The target is DNA polymerase sigma from the archaeon Methanoregula, possibly one domain of it, and the binder is a nanobody of 117 residues. Structures and binding changes alike are what a computational model predicts, not what anyone has observed. Residues are numbered sequentially along each chain, not by an antibody scheme.

The target sequence is: MTSDRVLDLFYTEAVPVIRRVFFPEKVLVFGSRVKGTALENSDIDVIIIADFFRDIPFVNRAALVMKSVPFNRHVDYLCYTPDEFERTKDRSLILRDAAAYAVNVTG

The starting nanobody, which serves as the first reference, is: QVQLQESGGGLVQAGGSLRLSCKASGITSEIAGMTWYRQAPGKERELVALIIIGVGTFTVDSVKGRFTISRDNVQNTVYLEMNNLKPEDTAVYYCNAYLRRLKRSYWGQGTQVTVSS

Modelled complex:
Amino acid sequence: MTSDRVLDLFYTEAVPVIRRVFFPEKVLVFGSRVKGTALENSDIDVIIIADFFRDIPFVNRAALVMKSVPFNRHVDYLCYTPDEFERTKDRSLILRDAAAYAVNVTG
Amino acid sequence: QVQLQESGGGLVQAGGSLRLSCKASGITSEIAGMTWYRQAPGKERELVALIIIGVGTFTVDSVKGRFTISRDNVQNTVYLEMNNLKPEDTAVYYCNAYLRRLKRSYWGQGTQVTVSS
Repeated sequence: MTSDRVLDLFYTEAVPVIRRVFFPEKVLVFGSRVKGTALENSDIDVIIIADFFRDIPFVNRAALVMKSVPFNRHVDYLCYTPDEFERTKDRSLILRDAAAYAVNVTG
Repeated sequence: QVQLQESGGGLVQAGGSLRLSCKASGITSEIAGMTWYRQAPGKERELVALIIIGVGTFTVDSVKGRFTISRDNVQNTVYLEMNNLKPEDTAVYYCNAYLRRLKRSYWGQGTQVTVSS
């Protein structure tokens, strides 16, 4: 349980579905809700790292996840294969910033 | 050996319909999803539609409302129903299956769809 009710709901409702559907190596949550700076209607920011995405174009992945994982609030998904994540994590401003505080919720 | 076999391609006039099939055989692990891709001459292969077993379907915007992906649970077969075909739908269509335990996908050989104006 966290101090953020929206995150707690995501962990109980969405993460189990993500695990069953995408069988990820890693699921990370970051952004304002993790940092404690979220507004009531702030989005949830999530990184999914899974081999499942290998043959799926990057531009289609977030929409696919949103369609496959029902949740009653907008989630910003960043979806990588393990190899893509390793290549990108040090080059992306977003991923570099997130690395300092992101929470691993893979289970 | 895991094998995917596409069928149902051919030549059709614009506005016509085709139904593609992809039959999976030699399956040793649970299929998590099956996907249709297409590749036109001189273009990169692109996603068309995906079915995630036990979850639902996804179709790209360019064919939404015209193409429908579905599955026959008994026969390990996925279908792509293509309606109101346009010349820009001309491509080789490929089936892909992702096997959950193996964390690996397999490709079919492709079936040609040609839409004449």

The site on the target combines a greasy surface with charge. Target residues Val21, Phe23, Phe52, Pro57, Ala63 and Leu64 offer nonpolar contact, while Asp51 and Asp55 add negative charge. In the starting model, CDR2 of the binder lies along the helix carrying Ala63, Leu64 and Ser68. CDR3 covers Phe23, Asp51, Phe52 and Asp55, and framework residues Tyr37, Leu47 and Trp107 support the edge near Asp55 and Pro57.

The first variant pairs V55T in CDR2 with Y98W in CDR3. When both are applied, contact with the target should persist essentially unchanged, so the reference stays. Val55 rests on target Ser68; Thr55 keeps that contact and adds Val21. Trp98 covers Asp51 and Phe52 just as Tyr98 does, probably because one large aromatic ring can stand in for another.

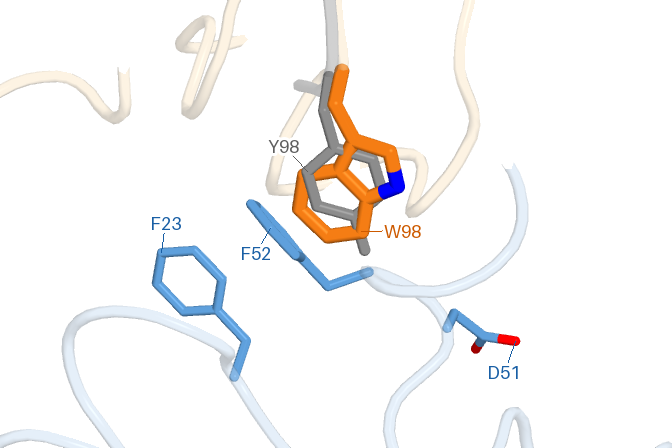
Y98W beside target residues Phe23, Asp51 and Phe52, with the old side chain in gray, the new one in orange and the target in blue. These views use one predicted model apiece and draw its polar contacts as dashes; a bond that most other predictions lack is treated as absent in the text.

The next variant makes two CDR2 substitutions, L50G and V55I. Per the model, the pair severely impairs recognition of the target, and the reference is kept. Leu50 sits against target Leu64 and Val55 against Ser68, but the model finds no pose it trusts for the variant. Glycine has no side chain to fill the place of Leu50, a likely contributor, though the pair leaves V55I untested alone.

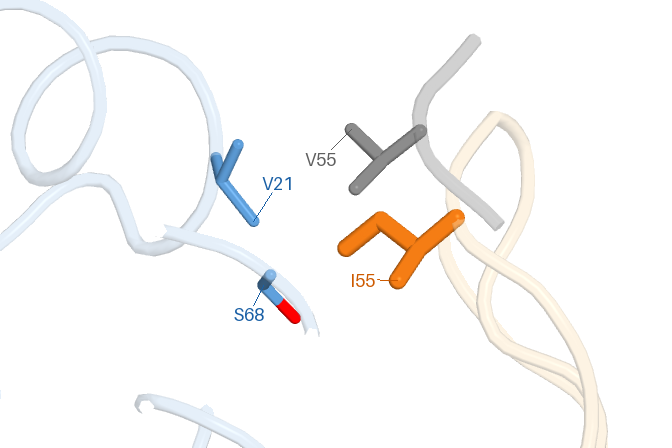
V55I in CDR2, with target residues Val21 and Ser68.

G56V in CDR2 now comes with L102E in CDR3. Versus the reference, this variant is predicted to bind better, and it becomes the new reference. Gly56 has no steady contact, whereas Val56 reaches target Lys67 and Ser68, and the backbone of neighboring Thr57 now hydrogen-bonds to Lys67. Position 102 lacks steady contact before and after. The added nonpolar surface of valine plausibly helps, but the contacts cannot exclude a share for L102E.

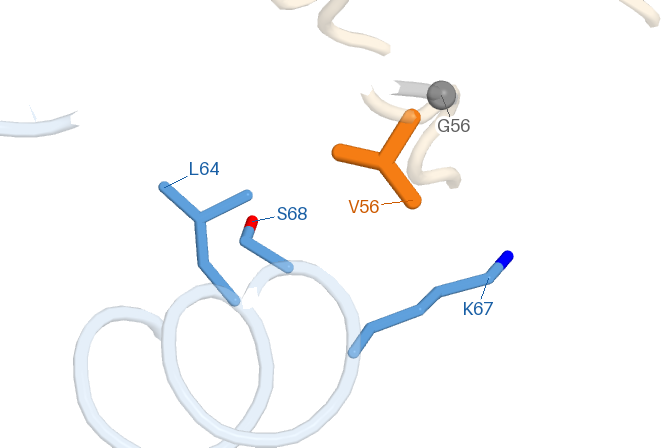
G56V in CDR2, with target residues Leu64, Lys67 and Ser68.

L50R in CDR2 is combined with S105N in CDR3. Introduced into the reference, the two substitutions produce a large predicted loss in binding, and neither is kept. Leu50 lies against target Ile56 and Leu64. Arg50 instead hydrogen-bonds to the backbone of Phe52 and Arg54, touches Phe52 and Ile56, and puts its positive charge close to that of Arg54. Asn105 trades the hydrogen bond of Ser105 to Asp55 for one to Arg54. The whole pose shifts, so the new hydrogen bonds do not appear to make up for the lost fit and the like charges.

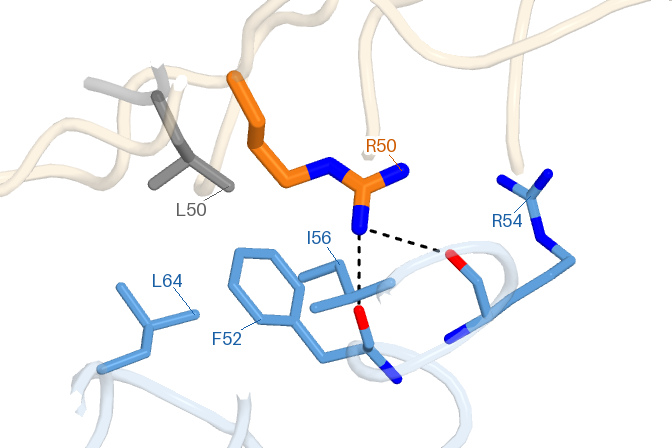
L50R in CDR2, with target residues Phe52, Arg54, Ile56 and Leu64.

Two more CDR2 substitutions follow, V55T and T57W. Predicted binding after this change is weaker, and the reference stands. Val55 touches Val21 and Ser68 on the target, while Thr55 holds no steady contact. Trp57 keeps the backbone hydrogen bond to Lys67, but nearby Ile52 loses Phe22 and Leu64. The bulk of tryptophan may disturb this packing, although the pair does not separate its effect from that of V55T.

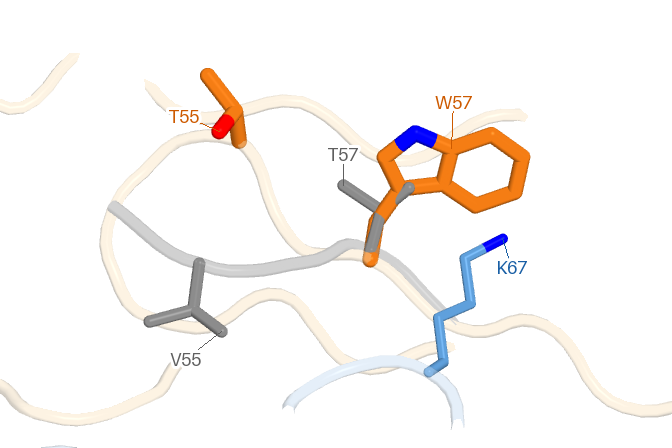
V55T and T57W near target residue Lys67, with the old binder laid onto the new pose.

Let's talk about R100K and R104Q, both in CDR3. Together they are not expected to change binding to the target appreciably, and the reference is retained. Lys100 still lies on target Phe23, as Arg100 does, and it preserves the positive charge. Arg104 makes only marginal contact with Arg54, so Gln104 gives up little. Lys103 also loses its salt bridge with target Glu25 without a clear penalty, which suggests that this bridge is not decisive by itself.

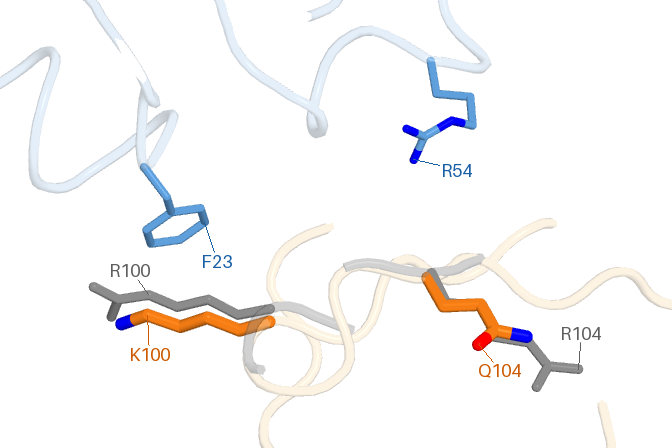
R100K and R104Q in CDR3, with target residues Phe23 and Arg54.

L50I in CDR2 is tried with R100Y in CDR3. When these are applied, contact with the target should weaken, and the reference does not change. The listed partners survive: Ile50 still meets Ile56 and Leu64, and Tyr100 still meets Phe23. The salt bridge from Lys103 to Glu25 disappears, but the same loss accompanies the previous, neutral variant. The contacts therefore don't explain the drop, nor do they show which substitution is responsible.

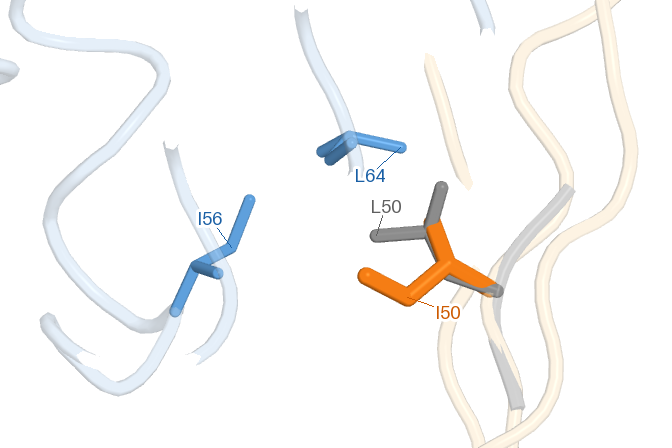
L50I in CDR2, with target residues Ile56 and Leu64.

V56A in CDR2 is also paired with R100Y. Per the model, this combination strongly impairs recognition of the target, so Val56 and Arg100 remain. Val56 covers Lys67 and Ser68 on the target, and Arg100 covers Phe23; with both replaced, no reliable pose emerges. Alanine offers less nonpolar surface than valine, a plausible part of the problem, but R100Y may contribute too.

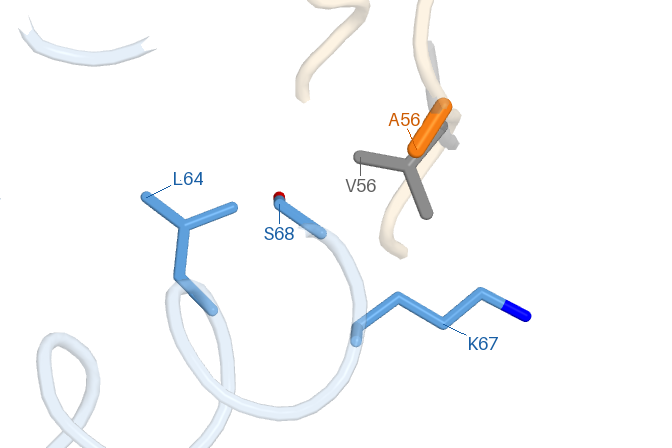
V56A in CDR2, with target residues Leu64, Lys67 and Ser68.

The next pair is F58I in CDR2 and N96D in CDR3. Versus the reference, it is predicted to bind far worse, and it is set aside. Phe58 lies on target Ala63 and Leu64, and Asn96 lightly brushes Asp55. The variant yields no dependable pose. A negative charge at position 96 would face the like charge of Asp55, a likely handicap, but the loss of the aromatic ring at 58 is not ruled out.

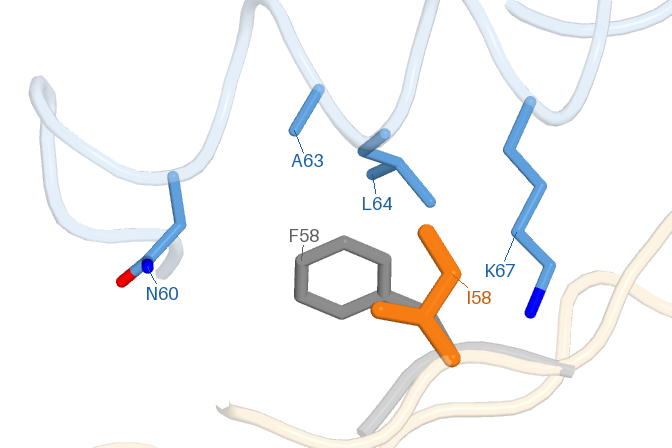
F58I near target residues Asn60, Ala63, Leu64 and Lys67, with the variant laid onto the earlier design's pose.

G33R in CDR1 joins F58L in CDR2. Introduced into the reference, they produce a predicted gain in binding, and the variant becomes the new reference. Gly33 has no steady contact. Arg33 hydrogen-bonds to the backbone of target Phe52 and Arg54 and lies against Phe52 and Ile56. Leu58 keeps Leu64 but gives up Ala63. The gain plausibly comes from the new reach of position 33, though F58L is not tested separately.

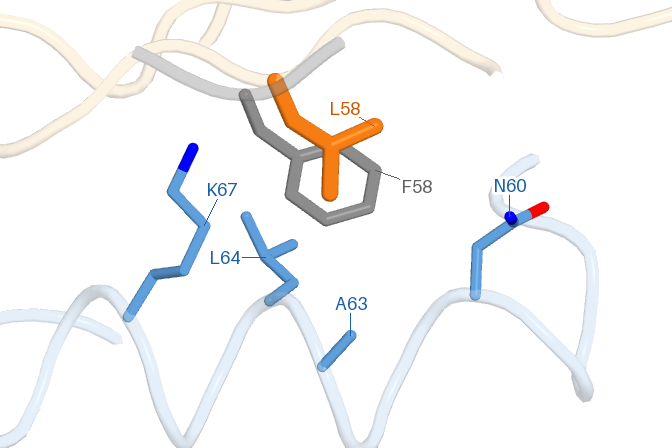
F58L in CDR2, with target residues Asn60, Ala63, Leu64 and Lys67.

A32S and R33M are neighboring substitutions in CDR1. Predicted binding after both is stronger, and this variant is the new reference. Ser32, like Ala32, makes only marginal contact. Met33 drops the hydrogen bonds of Arg33 but still covers target Phe52 and Ile56. In CDR3, Asn96 gains a hydrogen bond to Asp55, Tyr98 reaches Arg54 and Lys103 reaches Asp51. An uncharged, nonpolar side chain may suit position 33 better, with the usual caution that two changes arrive together.

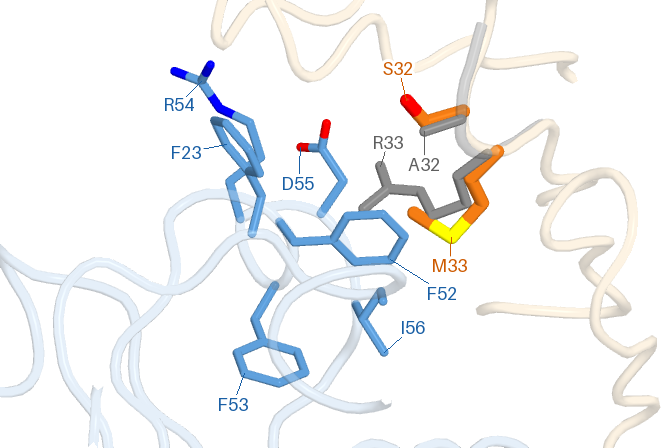
R33M and A32S in CDR1, with target residues Phe22's neighbor Phe23, Phe52, Phe53, Arg54, Asp55 and Ile56.

Let's talk about N96F and R100Y in CDR3. Together they are predicted to hurt binding badly, and the reference holds. Phe96 lies against target Asp55 but cannot make the side-chain hydrogen bond of Asn96. Tyr100 stays on Phe23. Lys103 gains a salt bridge with Asp51, yet Tyr37 loses its packing against Asp55, Leu47 loses Asn60, and the backbone of Thr57 loses Lys67. Putting a nonpolar ring beside an acid is a plausible cost, shared to an unknown degree with R100Y.

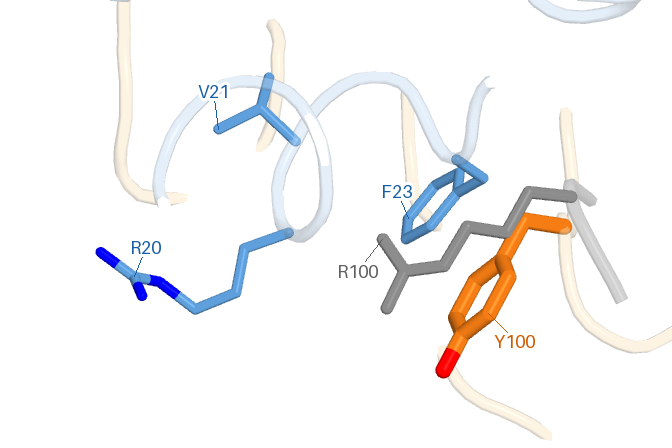
R100Y in CDR3, with target residues Arg20, Val21 and Phe23.

Y98L and K103L both alter CDR3. When they are applied, contact with the target should weaken, and neither goes forward. Tyr98 hydrogen-bonds to target Asp51 and covers Asp51, Phe52 and Arg54; Leu98 keeps only Phe52. Leu103 retains the backbone hydrogen bond to Arg54 and gains Phe23, but loses the salt bridge to Glu25 and the contact with Asp51. Asn96 also loses its hydrogen bond to Asp55. Trading an aromatic ring and a positive charge for two aliphatic side chains fits an acidic site poorly.

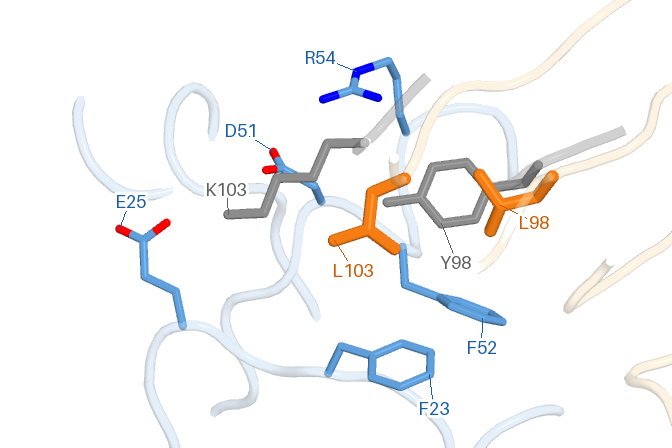
K103L and Y98L in CDR3, with target residues Phe23, Glu25, Asp51, Phe52 and Arg54.

Y98F is combined with R104F, again in CDR3. Per the model, the pair probably leaves recognition of the target intact, and the reference is unchanged. Phe98 loses the hydrogen bond to Asp51 and the contact with Arg54, but still covers Asp51 and Phe52. Phe104, like Arg104, has only marginal contact. The aromatic ring at 98 thus seems to matter more than its hydroxyl group.

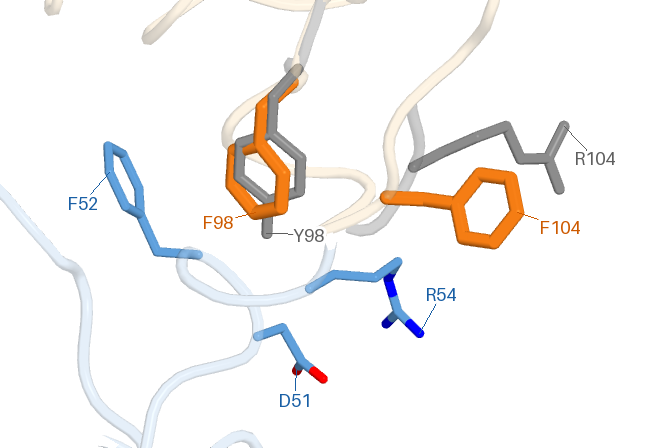
Y98F and R104F in CDR3, with target residues Asp51, Phe52 and Arg54.

L50A in CDR2 accompanies Y98R in CDR3. Versus the reference, the variant is predicted to bind far worse, and it is not adopted. Ala50 loses both Ile56 and Leu64. Arg98 hydrogen-bonds to the backbone of target Asp51 and Phe52, but its charge sits close to that of Arg54. Asn96 loses its hydrogen bond to Asp55, and Lys103 its salt bridge to Glu25. Lost nonpolar contact and like-charge repulsion are both plausible causes.

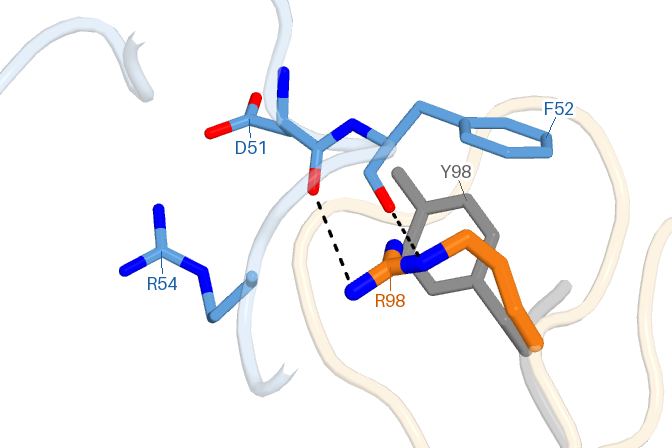
Y98R in CDR3, with target residues Asp51, Phe52 and Arg54.

K103W and S105Y place two large aromatic side chains in CDR3. Introduced into the reference, they produce a large predicted loss in binding, so Lys103 and Ser105 stay. Trp103 still touches target Asp51 but loses the salt bridge to Glu25 and the backbone hydrogen bond to Arg54. Tyr105 swaps the hydrogen bond to Asp55 for one to the backbone of Phe52, while packing against Arg54 and Asp55. Asn96 loses its hydrogen bond to Asp55 as well. The added bulk probably disrupts the loop's polar contacts.

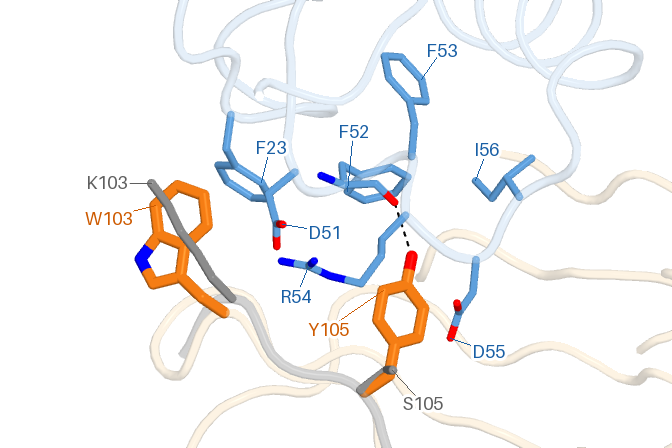
S105Y and K103W in CDR3, with target residues Phe23, Asp51, Phe52, Phe53, Arg54, Asp55 and Ile56.

S32Y in CDR1 is paired with L58R in CDR2. Predicted binding after these substitutions is far weaker, and the reference stands. Ser32 only grazes target Phe52, while Leu58 lies on Leu64. No credible pose is found for the variant. Replacing a nonpolar side chain with a charged one against Leu64 is a likely liability, but the bulk of Tyr32 could matter too.

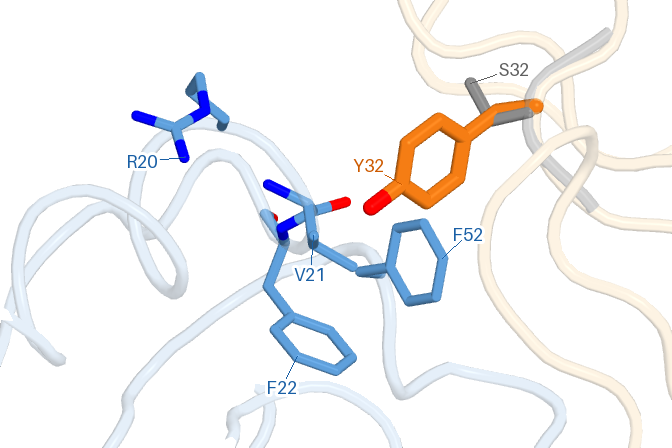
S32Y near target residues Arg20, Val21, Phe22 and Phe52, with the variant laid onto the earlier design's pose.

The overall best is therefore the variant that introduced A32S and R33M. Relative to the start it carries A32S, G33M, G56V, F58L and L102E, and it is predicted to bind far better, with a confident modelled interface. Its sequence is: QVQLQESGGGLVQAGGSLRLSCKASGITSEISMMTWYRQAPGKERELVALIIIGVVTLTVDSVKGRFTISRDNVQNTVYLEMNNLKPEDTAVYYCNAYLRREKRSYWGQGTQVTVSS

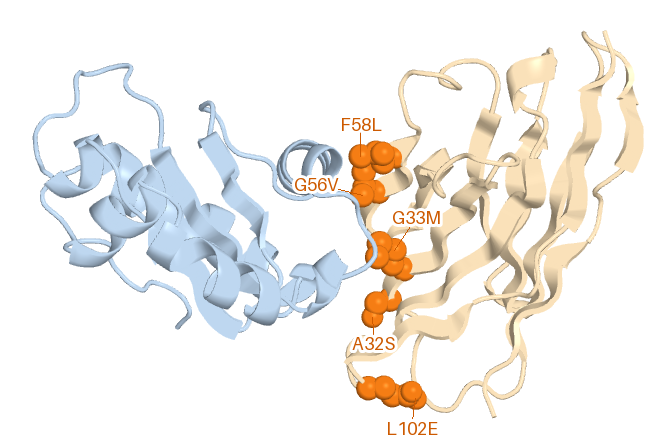
The whole final complex, with the target in pale blue, the binder in pale orange and the side chains that differ from the start as orange spheres.

What this target wants, as far as the predictions show, is a nonpolar CDR2 and CDR1 beside a polar, partly aromatic CDR3. Position 50 favors leucine against Ile56 and Leu64: glycine, arginine, isoleucine and alanine all appear in weaker variants, though always with a partner. Valine at 56 is favored over glycine or alanine for covering Lys67 and Ser68, with the same reservation. Position 58 accepts leucine on Leu64, while isoleucine and arginine appear only in failed pairs. At 33, a side chain that reaches Phe52 and Ile56 is favored, and methionine looks better than arginine. Position 55 is less clear, since threonine is neutral in one pair and weaker in another.

In CDR3, position 98 favors an aromatic ring over Asp51 and Phe52; tryptophan and phenylalanine are tolerated, while leucine and arginine accompany losses. Asparagine at 96 and serine at 105 suit Asp55 through hydrogen bonds, and their tested replacements all fall in weaker pairs. Lysine at 103 suits the acidic surroundings of Glu25 and Asp51, although its salt bridge alone seems dispensable. Position 100 accepts lysine for arginine on Phe23, whereas tyrosine appears only in weaker variants. The predictions favor avoiding extra positive charge near Arg54, negative charge near Asp55, and shrinking or charging the side chains that meet Leu64.